Scientist: The target is an HTH arsR-type domain-containing protein from Bacteroidota: MKKKNTDIFGALADPNRRKILMLLSAGILSVSALAEQFEVSRPAISKHIKVLEENNLVTVTDQGRERLCELQQQGFLELYDWIKFYDAFWNEKFNNLENYLNKDL

The starting antibody Fv, numbered sequentially along each chain, is: VH: QVQLVQSGAEVKKPGSSVKVSCKASGDTFLLLVISWVRQAPGQGLEWMGGIIVFYDFANYAPKFQDTVTITADKSTNTVYMEMRSLRSEDTAVYYCASFRAGIRASQALDPWGQGTLVTVSS VL: QSALTQPASVSGSPGQSITISCTGTSSNVGFGDSVSWYQQHPGKAPKLMIFDVSKRPSGVSNRFSGSKSGNTASLTISGLQVEDEADYYCSSHDSNTMHLVFGGGTKLTVL

The predicted pose of the binder on its target:
Amino acid sequence: MKKKNTDIFGALADPNRRKILMLLSAGILSVSALAEQFEVSRPAISKHIKVLEENNLVTVTDQGRERLCELQQQGFLELYDWIKFYDAFWNEKFNNLENYLNKDL
Amino acid sequence: QVQLVQSGAEVKKPGSSVKVSCKASGDTFLLLVISWVRQAPGQGLEWMGGIIVFYDFANYAPKFQDTVTITADKSTNTVYMEMRSLRSEDTAVYYCASFRAGIRASQALDPWGQGTLVTVSS
Amino acid sequence: QSALTQPASVSGSPGQSITISCTGTSSNVGFGDSVSWYQQHPGKAPKLMIFDVSKRPSGVSNRFSGSKSGNTASLTISGLQVEDEADYYCSSHDSNTMHLVFGGGTKLTVL
Repeated sequence: MKKKNTDIFGALADPNRRKILMLLSAGILSVSALAEQFEVSRPAISKHIKVLEENNLVTVTDQGRERLCELQQQGFLELYDWIKFYDAFWNEKFNNLENYLNKDL
Repeated sequence: QVQLVQSGAEVKKPGSSVKVSCKASGDTFLLLVISWVRQAPGQGLEWMGGIIVFYDFANYAPKFQDTVTITADKSTNTVYMEMRSLRSEDTAVYYCASFRAGIRASQALDPWGQGTLVTVSS
Repeated sequence: QSALTQPASVSGSPGQSITISCTGTSSNVGFGDSVSWYQQHPGKAPKLMIFDVSKRPSGVSNRFSGSKSGNTASLTISGLQVEDEADYYCSSHDSNTMHLVFGGGTKLTVL
């Protein structure tokens, strides 16, 4: 089995993949319903979904003949952690005392 | 917590258009999906379409796809529903209602606006 | 013609329990946890009573409960009160169309 490289930024770079995530932000959709929103082929949409799934941005579940897609949190947490690392440099400058003193008041 | 306040009642002639506004209070406007639901006199609730505010992406029920446009103005926290080529059977109360977009979005509409009566008559 | 099927009316006496059904398809009611129930009094906007099949928003009485089995969801109101007299609508997300779909509504009369 060929192991694919995961790269959250590579997964997000494609505008079609970002549109898939947008559509799923309003709820679970079948692959058929997703494909209807694009001018590309059904196999091309399935490849995009596979990239998102490999990066833990979506989960695909089979129900009968339909494949259903929904957002998955794990990939977004990876992206958030990356942003948070850079944001932490700024927050260190402000010395937020309330967060780390554990004051029960 | 979000509150939705709609524009006032309108009386229109057949063939004209109407634009109903829905203003969201609070600081979560960009996180919302705002739906438009209408209710003709004595009838049930009918979903017309909705908009994912962050993306400015609207979708519509097939019945309304050619006559309804939903837009968002992020600077005023307001969504608009415009219906063109009005007919007398478009007389109804028009509601906006919202849910929060994102991972495991519930699609449960809460809150609802107060409703806007649009009367179409000659 | 509504996408989800509800009885047109139900009735009960104060203190009794009643159940309202909502039947859809495997792509809406039968899939996931997206069923909601709304109460609407005359002249008022709908109010969310149940979401995600069985959850109650803050401030909604525990007399209201929801469940589903297969493609049919149910709203149960126990200990009926006169103020429960209203129209009730179910709704669901449809995973094949990206639409929100509603039932035709049920008029509850408290006798």

Colleague: All structures and outcomes here come from computational predictions of the interface, not measurements.

Scientist: The first trial makes VH Ile52→Val and Ala105→Pro. Ile52, in CDR-H2, rests against target Met22 and Ala26; Ala105, in CDR-H3, grazes target Ser25. Which way would binding move?

Colleague: Probably nowhere, so the starting design remains the current lead. Valine loses target Ala26 while proline gains Ala26 and Gly27, and these changes may cancel.

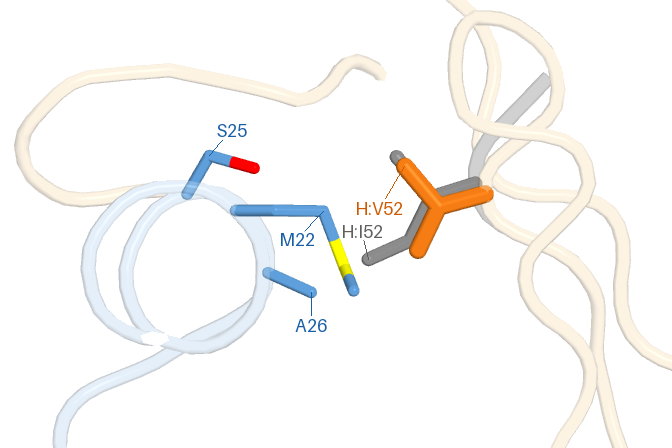
VH Ile52→Val beside target Met22, Ser25 and Ala26, with the old side chain gray, the new one orange and the target blue. Here and below, any dashes link polar atoms that lie close in one sampled model; a bond that most other predictions lack is treated as absent in the text.

Scientist: VH Tyr55 contacts target Met22, and VH Ile103 meets target Leu71, Gln73 and Phe76. Do Tyr55→Phe and Ile103→Met help or hurt?

Colleague: They hurt predicted binding badly. No reliable pose emerges, so contacts cannot explain why these conservative mutations fare so poorly.

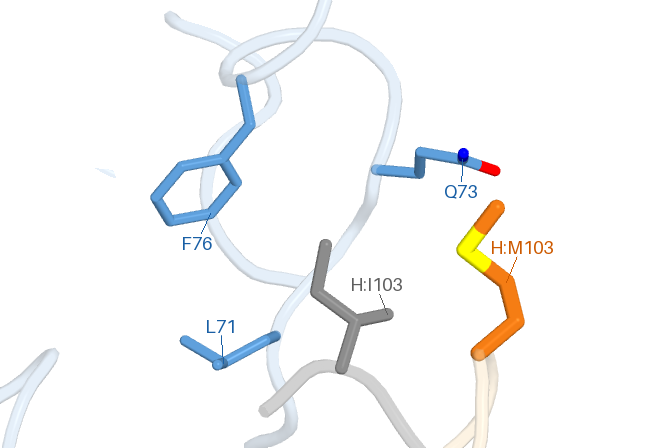
VH Ile103→Met overlaid on the earlier pose, near target Leu71, Gln73 and Phe76.

Scientist: Is VH Tyr55→Trp with Ala105→Arg, at those positions beside target Met22 and Ser25, tighter or looser?

Colleague: Looser, in the prediction. Tryptophan keeps target Met22, but arginine finds no stable partner. VH Ile52 loses Met22, and VH Ala101 and Gly102 lose target Ser25. The added bulk may displace neighboring residues.

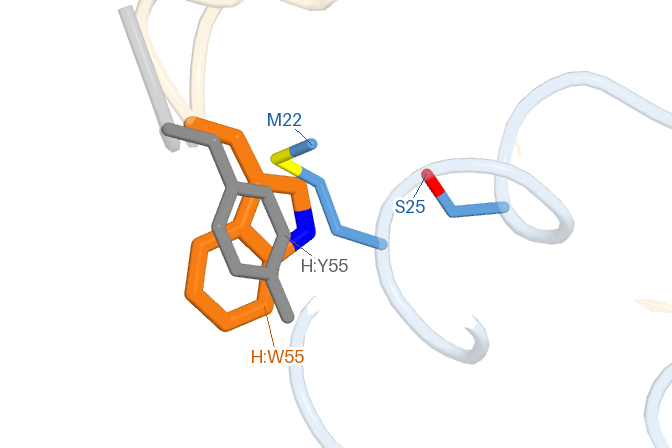
VH Tyr55→Trp with target Met22 and Ser25.

Scientist: VH Arg104 has no stable target contact, while VL Phe31, in CDR-L1, lies against target Ile28, Gln63 and Leu68. Do Arg104→Ser and Phe31→Met damage binding?

Colleague: No, predicted binding improves, and this becomes the current lead. Serine also lacks a partner, and methionine keeps target Ile28 and Leu68 but loses Gln63. The contacts don't explain the gain.

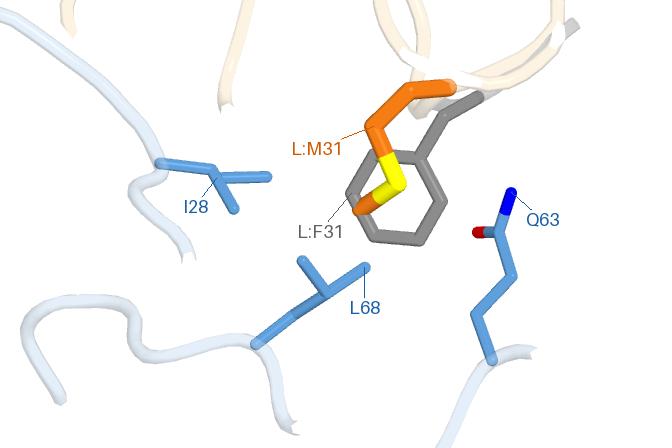
VL Phe31→Met with target Ile28, Gln63 and Leu68.

Scientist: Do VH Tyr55→Gly and VL Asp33→Asn cost us anything? The tyrosine touches target Met22; the aspartate has no consistent contact.

Colleague: No, they gain predicted binding, and both enter the current lead. Glycine only brushes target Met22 and asparagine stays unengaged. However, VH Ile52 gains target Leu23, VH Phe57 gains Lys19 and VL Met31 gains Gln63, while VL His93 loses its hydrogen bond to Ile28 and VL Met98 loses Leu23. Removing the ring may let CDR-H2 settle against the target helix, though asparagine could contribute.

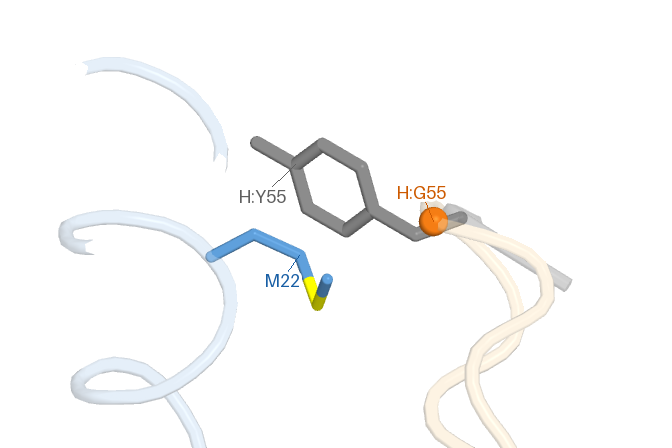
VH Tyr55→Gly beside target Met22.

Scientist: VH Phe99 contacts target Ala26. VL Ser95, in CDR-L3, hydrogen-bonds to the backbone of target Ile28 and Ser30. Could Phe99→Tyr and Ser95→Phe weaken the interaction?

Colleague: Unlikely; it should stay similar, and neither is kept. Tyrosine adds a hydrogen bond to target Ala26's backbone, and VH Val33 also reaches Ala26. Phenylalanine still bonds to target Ser30 but trades the Ile28 bond for packing against Ile28 and Leu68, perhaps an even exchange.

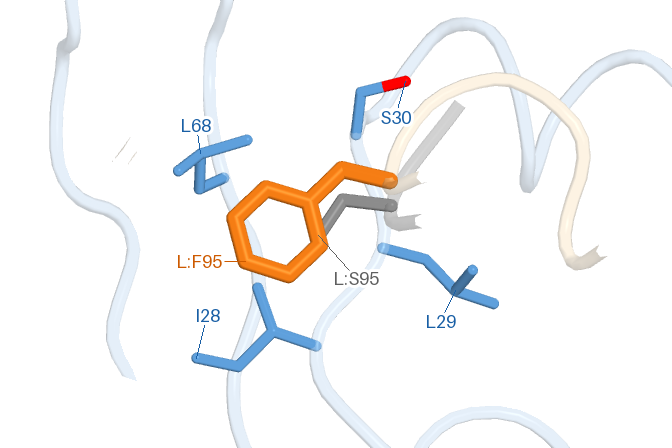
VL Ser95→Phe with target Ile28, Leu29, Ser30 and Leu68.

Scientist: Suppose the current lead acquires VL Met31→Leu and Asn96→Gln. Met31 now touches target Gln63, Glu66 and Leu68, and Asn96 hydrogen-bonds to target Ser30. Where does binding go?

Colleague: It most likely stays flat, so the current lead stands. Leucine keeps target Gln63 and Leu68, and glutamine keeps the Ser30 bond, though VL Ser95 loses its bond to Ile28. Similar chemistry seems to do a similar job.

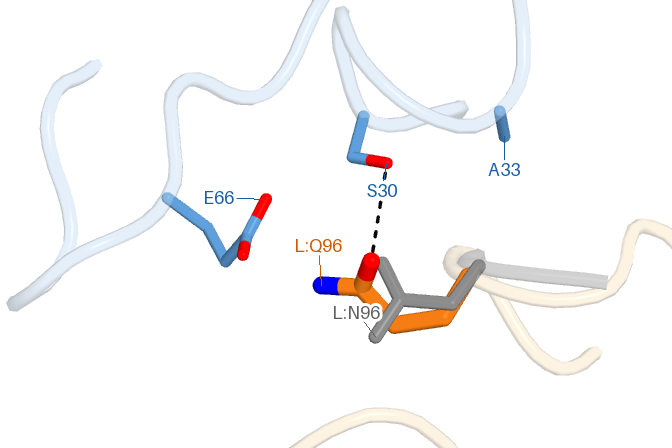
VL Asn96→Gln with target Ser30, Ala33 and Glu66.

Scientist: VH Ala105 now sits against target Ala26, and VL Ser95 bonds to target Ile28 and Ser30. Do Ala105→Tyr and Ser95→Asp help or hurt?

Colleague: They are predicted to hurt greatly, with no dependable pose. Tyrosine might crowd the target backbone, or aspartate might put charge against a hydrophobic patch.

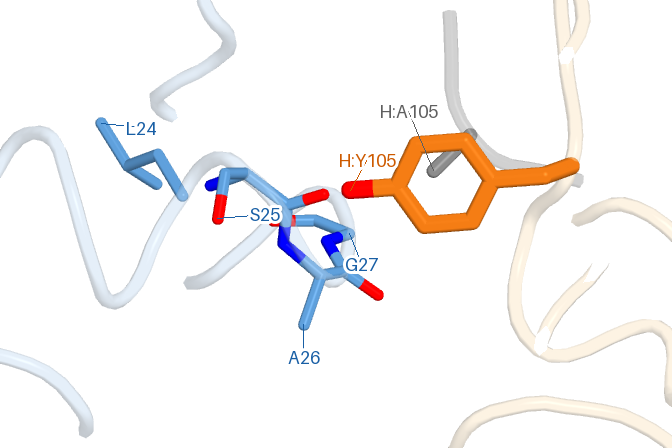
VH Ala105→Tyr overlaid on the earlier pose, near target Leu24, Ser25, Ala26 and Gly27.

Scientist: VH Gly55 skims target Met22, and VH Phe57 covers target Lys19, Met22 and Leu23. Is Gly55→Ala with Phe57→Tyr tighter or looser?

Colleague: Far looser, by prediction. Alanine contacts target Met22, and tyrosine hydrogen-bonds to Gln37 but loses Lys19. VH Ile52 also loses target Leu23. Either the added methyl or the hydroxyl may unseat the loop.

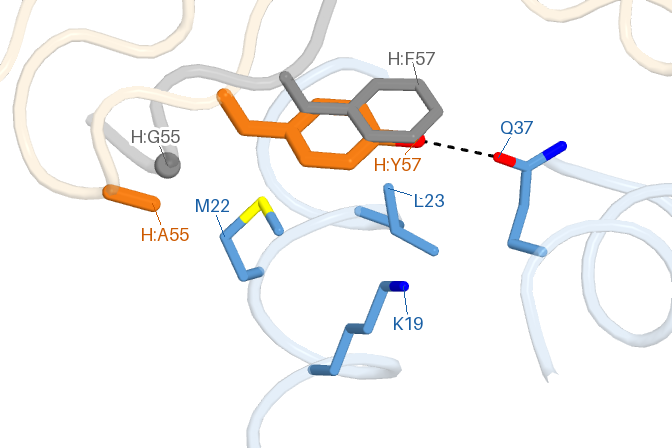
VH Phe57→Tyr and Gly55→Ala with target Lys19, Met22, Leu23 and Gln37.

Scientist: Do VH Phe57→Leu, VH Gly102→Met and VL Gly30→Gln damage binding? Phe57 covers that same helix, while the glycines hydrogen-bond through their backbones to target Ser25 and Gln63, respectively.

Colleague: Yes, predicted binding suffers severely. Leucine and methionine preserve the old contacts, and VH Phe54 and Ser104 gain target Met22 and Glu70, respectively. But the bond to target Gln63 disappears, and VH Ile52 loses Leu23. Replacing glycines may strain the loops, though leucine could share the blame.

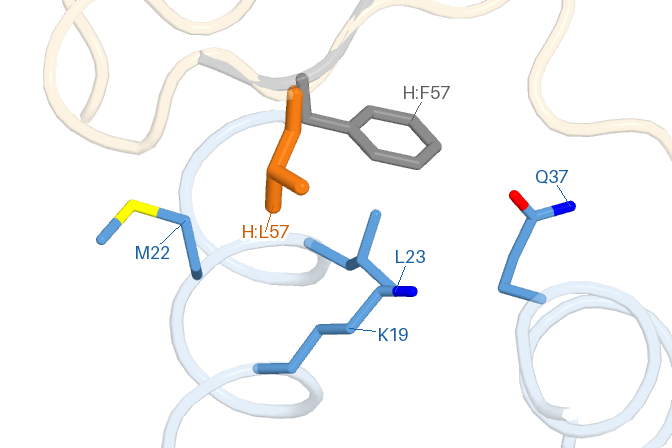
VH Phe57→Leu with target Lys19, Met22, Leu23 and Gln37.

Scientist: Is there a cost to VH Gly55→Pro and Ala105→Ser, where the old residues brush target Met22 and contact Ala26, respectively?

Colleague: Yes, a large predicted loss. Proline meets target Met22, but serine merely grazes Ser25. VH Ile52 loses target Leu23, VH Phe57 loses Lys19, and VH Gln107 loses its bond to Ala26. As with alanine, contacts gained alongside Gly55 vanish, suggesting this loop favors glycine.

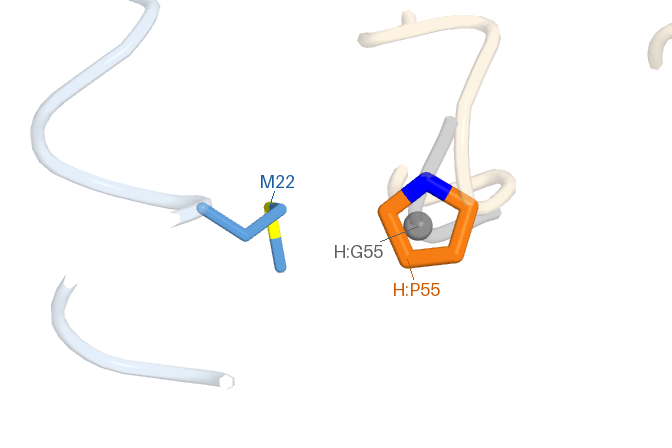
VH Gly55→Pro beside target Met22.

Scientist: VH Gln107 hydrogen-bonds to target Ala26's backbone, and VL Met31 touches target Gln63, Glu66 and Leu68. Could Gln107→Val and Met31→Gln weaken the interaction?

Colleague: Yes, it likely weakens sharply, and no trustworthy pose appears. Valine's side chain cannot hydrogen-bond, and glutamine is more polar than methionine; either could matter.

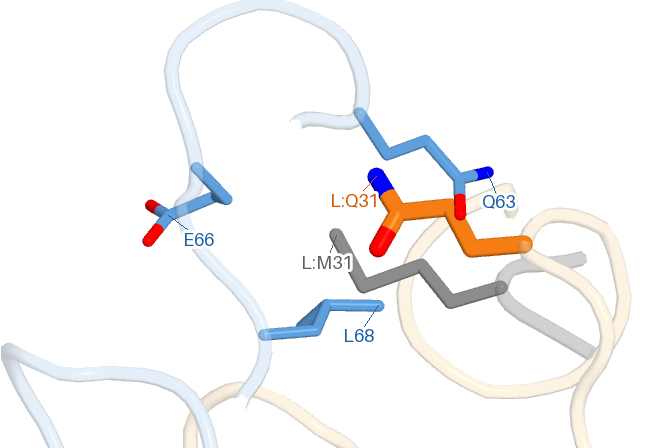
VL Met31→Gln overlaid on the earlier pose, near target Gln63, Glu66 and Leu68.

Scientist: Which way would binding move with VH Phe57→Ile and Ile103→Glu? Phe57 covers target Lys19, Met22 and Leu23; Ile103 meets target Leu71, Gln73 and Phe76.

Colleague: Steeply downward, most likely. Isoleucine retains only target Met22, and glutamate makes no lasting contact. VH Phe54 and VL Met98 pick up some packing, but the bonds from VH Gln107 to target Ala26 and VL Ser95 to target Ile28 disappear. Charge probably suits the hydrophobic patch around target Phe76 poorly.

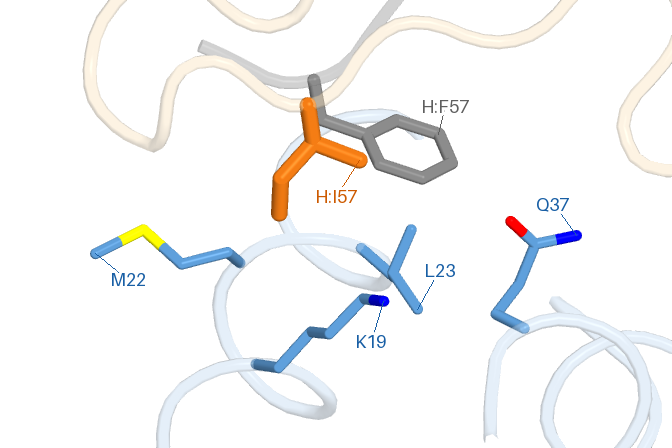
VH Phe57→Ile with target Lys19, Met22, Leu23 and Gln37.

Scientist: Do VH Ala105→Pro, VL Met31→Phe and VL Ser95→Phe help or hurt? Ala105 contacts target Ala26; Met31 touches target Gln63, Glu66 and Leu68; Ser95 bonds to target Ile28 and Ser30.

Colleague: They help predicted binding, and all enter the current lead. Proline spans target Ala26 and Gly27, and the restored Phe31 contacts Gln63 and Leu68. Phe95 covers target Ile28, Leu29, Glu66 and Leu68, still bonding to Ser30 through its backbone. Broader packing may explain the gain, but Pro105 and Phe95 each appeared in a neutral trial, so no single mutation earns the credit.

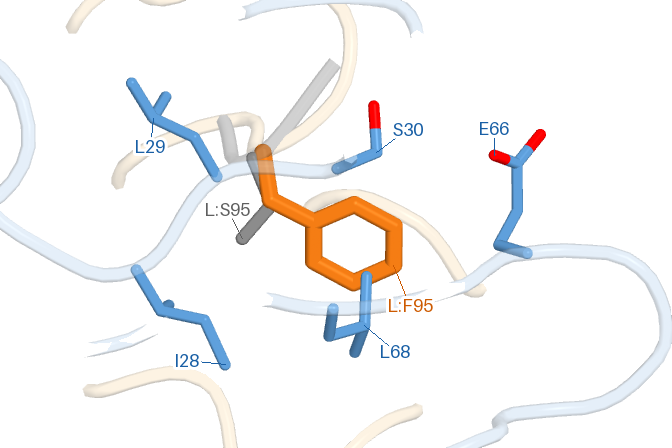
VL Ser95→Phe with target Ile28, Leu29, Ser30, Glu66 and Leu68.

Scientist: VH Ser104 grazes target Glu70, and VL Phe31 contacts target Gln63 and Leu68. Is Ser104→Asn with Phe31→Ile tighter or looser?

Colleague: Neither; predicted affinity roughly matches the current lead, which stays. Asparagine also just grazes target Glu70. Isoleucine keeps only target Gln63, and VH Phe57 loses a contact with Gln37. These contacts appear dispensable.

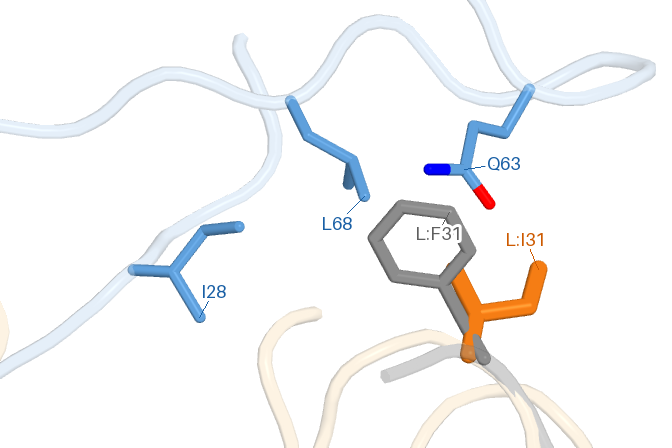
VL Phe31→Ile with target Ile28, Gln63 and Leu68.

Scientist: Which design is best overall?

Colleague: The current lead, predicted to bind far better than the start, with a confidently modelled interface. It carries VH Tyr55→Gly, Arg104→Ser and Ala105→Pro, plus VL Asp33→Asn and Ser95→Phe: VH: QVQLVQSGAEVKKPGSSVKVSCKASGDTFLLLVISWVRQAPGQGLEWMGGIIVFGDFANYAPKFQDTVTITADKSTNTVYMEMRSLRSEDTAVYYCASFRAGISPSQALDPWGQGTLVTVSS VL: QSALTQPASVSGSPGQSITISCTGTSSNVGFGNSVSWYQQHPGKAPKLMIFDVSKRPSGVSNRFSGSKSGNTASLTISGLQVEDEADYYCSSHDFNTMHLVFGGGTKLTVL

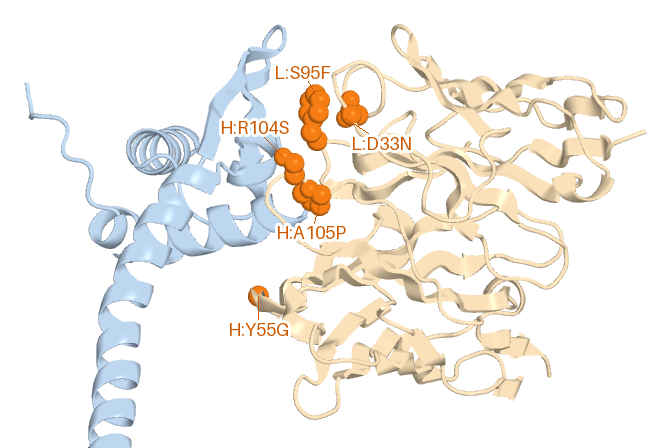
The final complex, with the target pale blue, the binder pale orange and side chains that differ from the start as orange spheres.

Scientist: What does this target want from a binder?

Colleague: The predictions favor hydrophobic packing supported by backbone hydrogen bonds. VH Ile52 and Phe57 cover the helix around target Met22 and Leu23, with glycine preferred at VH 55. VH Ile103 meets target Leu71 and Phe76. VH Gly102 and Gln107 bond to the backbone of target Ser25 and Ala26, with compact VH Pro105 alongside. VL Phe95 covers target Ile28, Leu29 and Leu68, an amide at VL 96 bonds to target Ser30, and VL 31 accepts several hydrophobic side chains.

Although mutations were never tried singly, the predictions argue against replacing VH Gly55, Phe57 or Ile103, putting long or bulky residues at VH 105, and bringing charge to VH 103 or VL 95.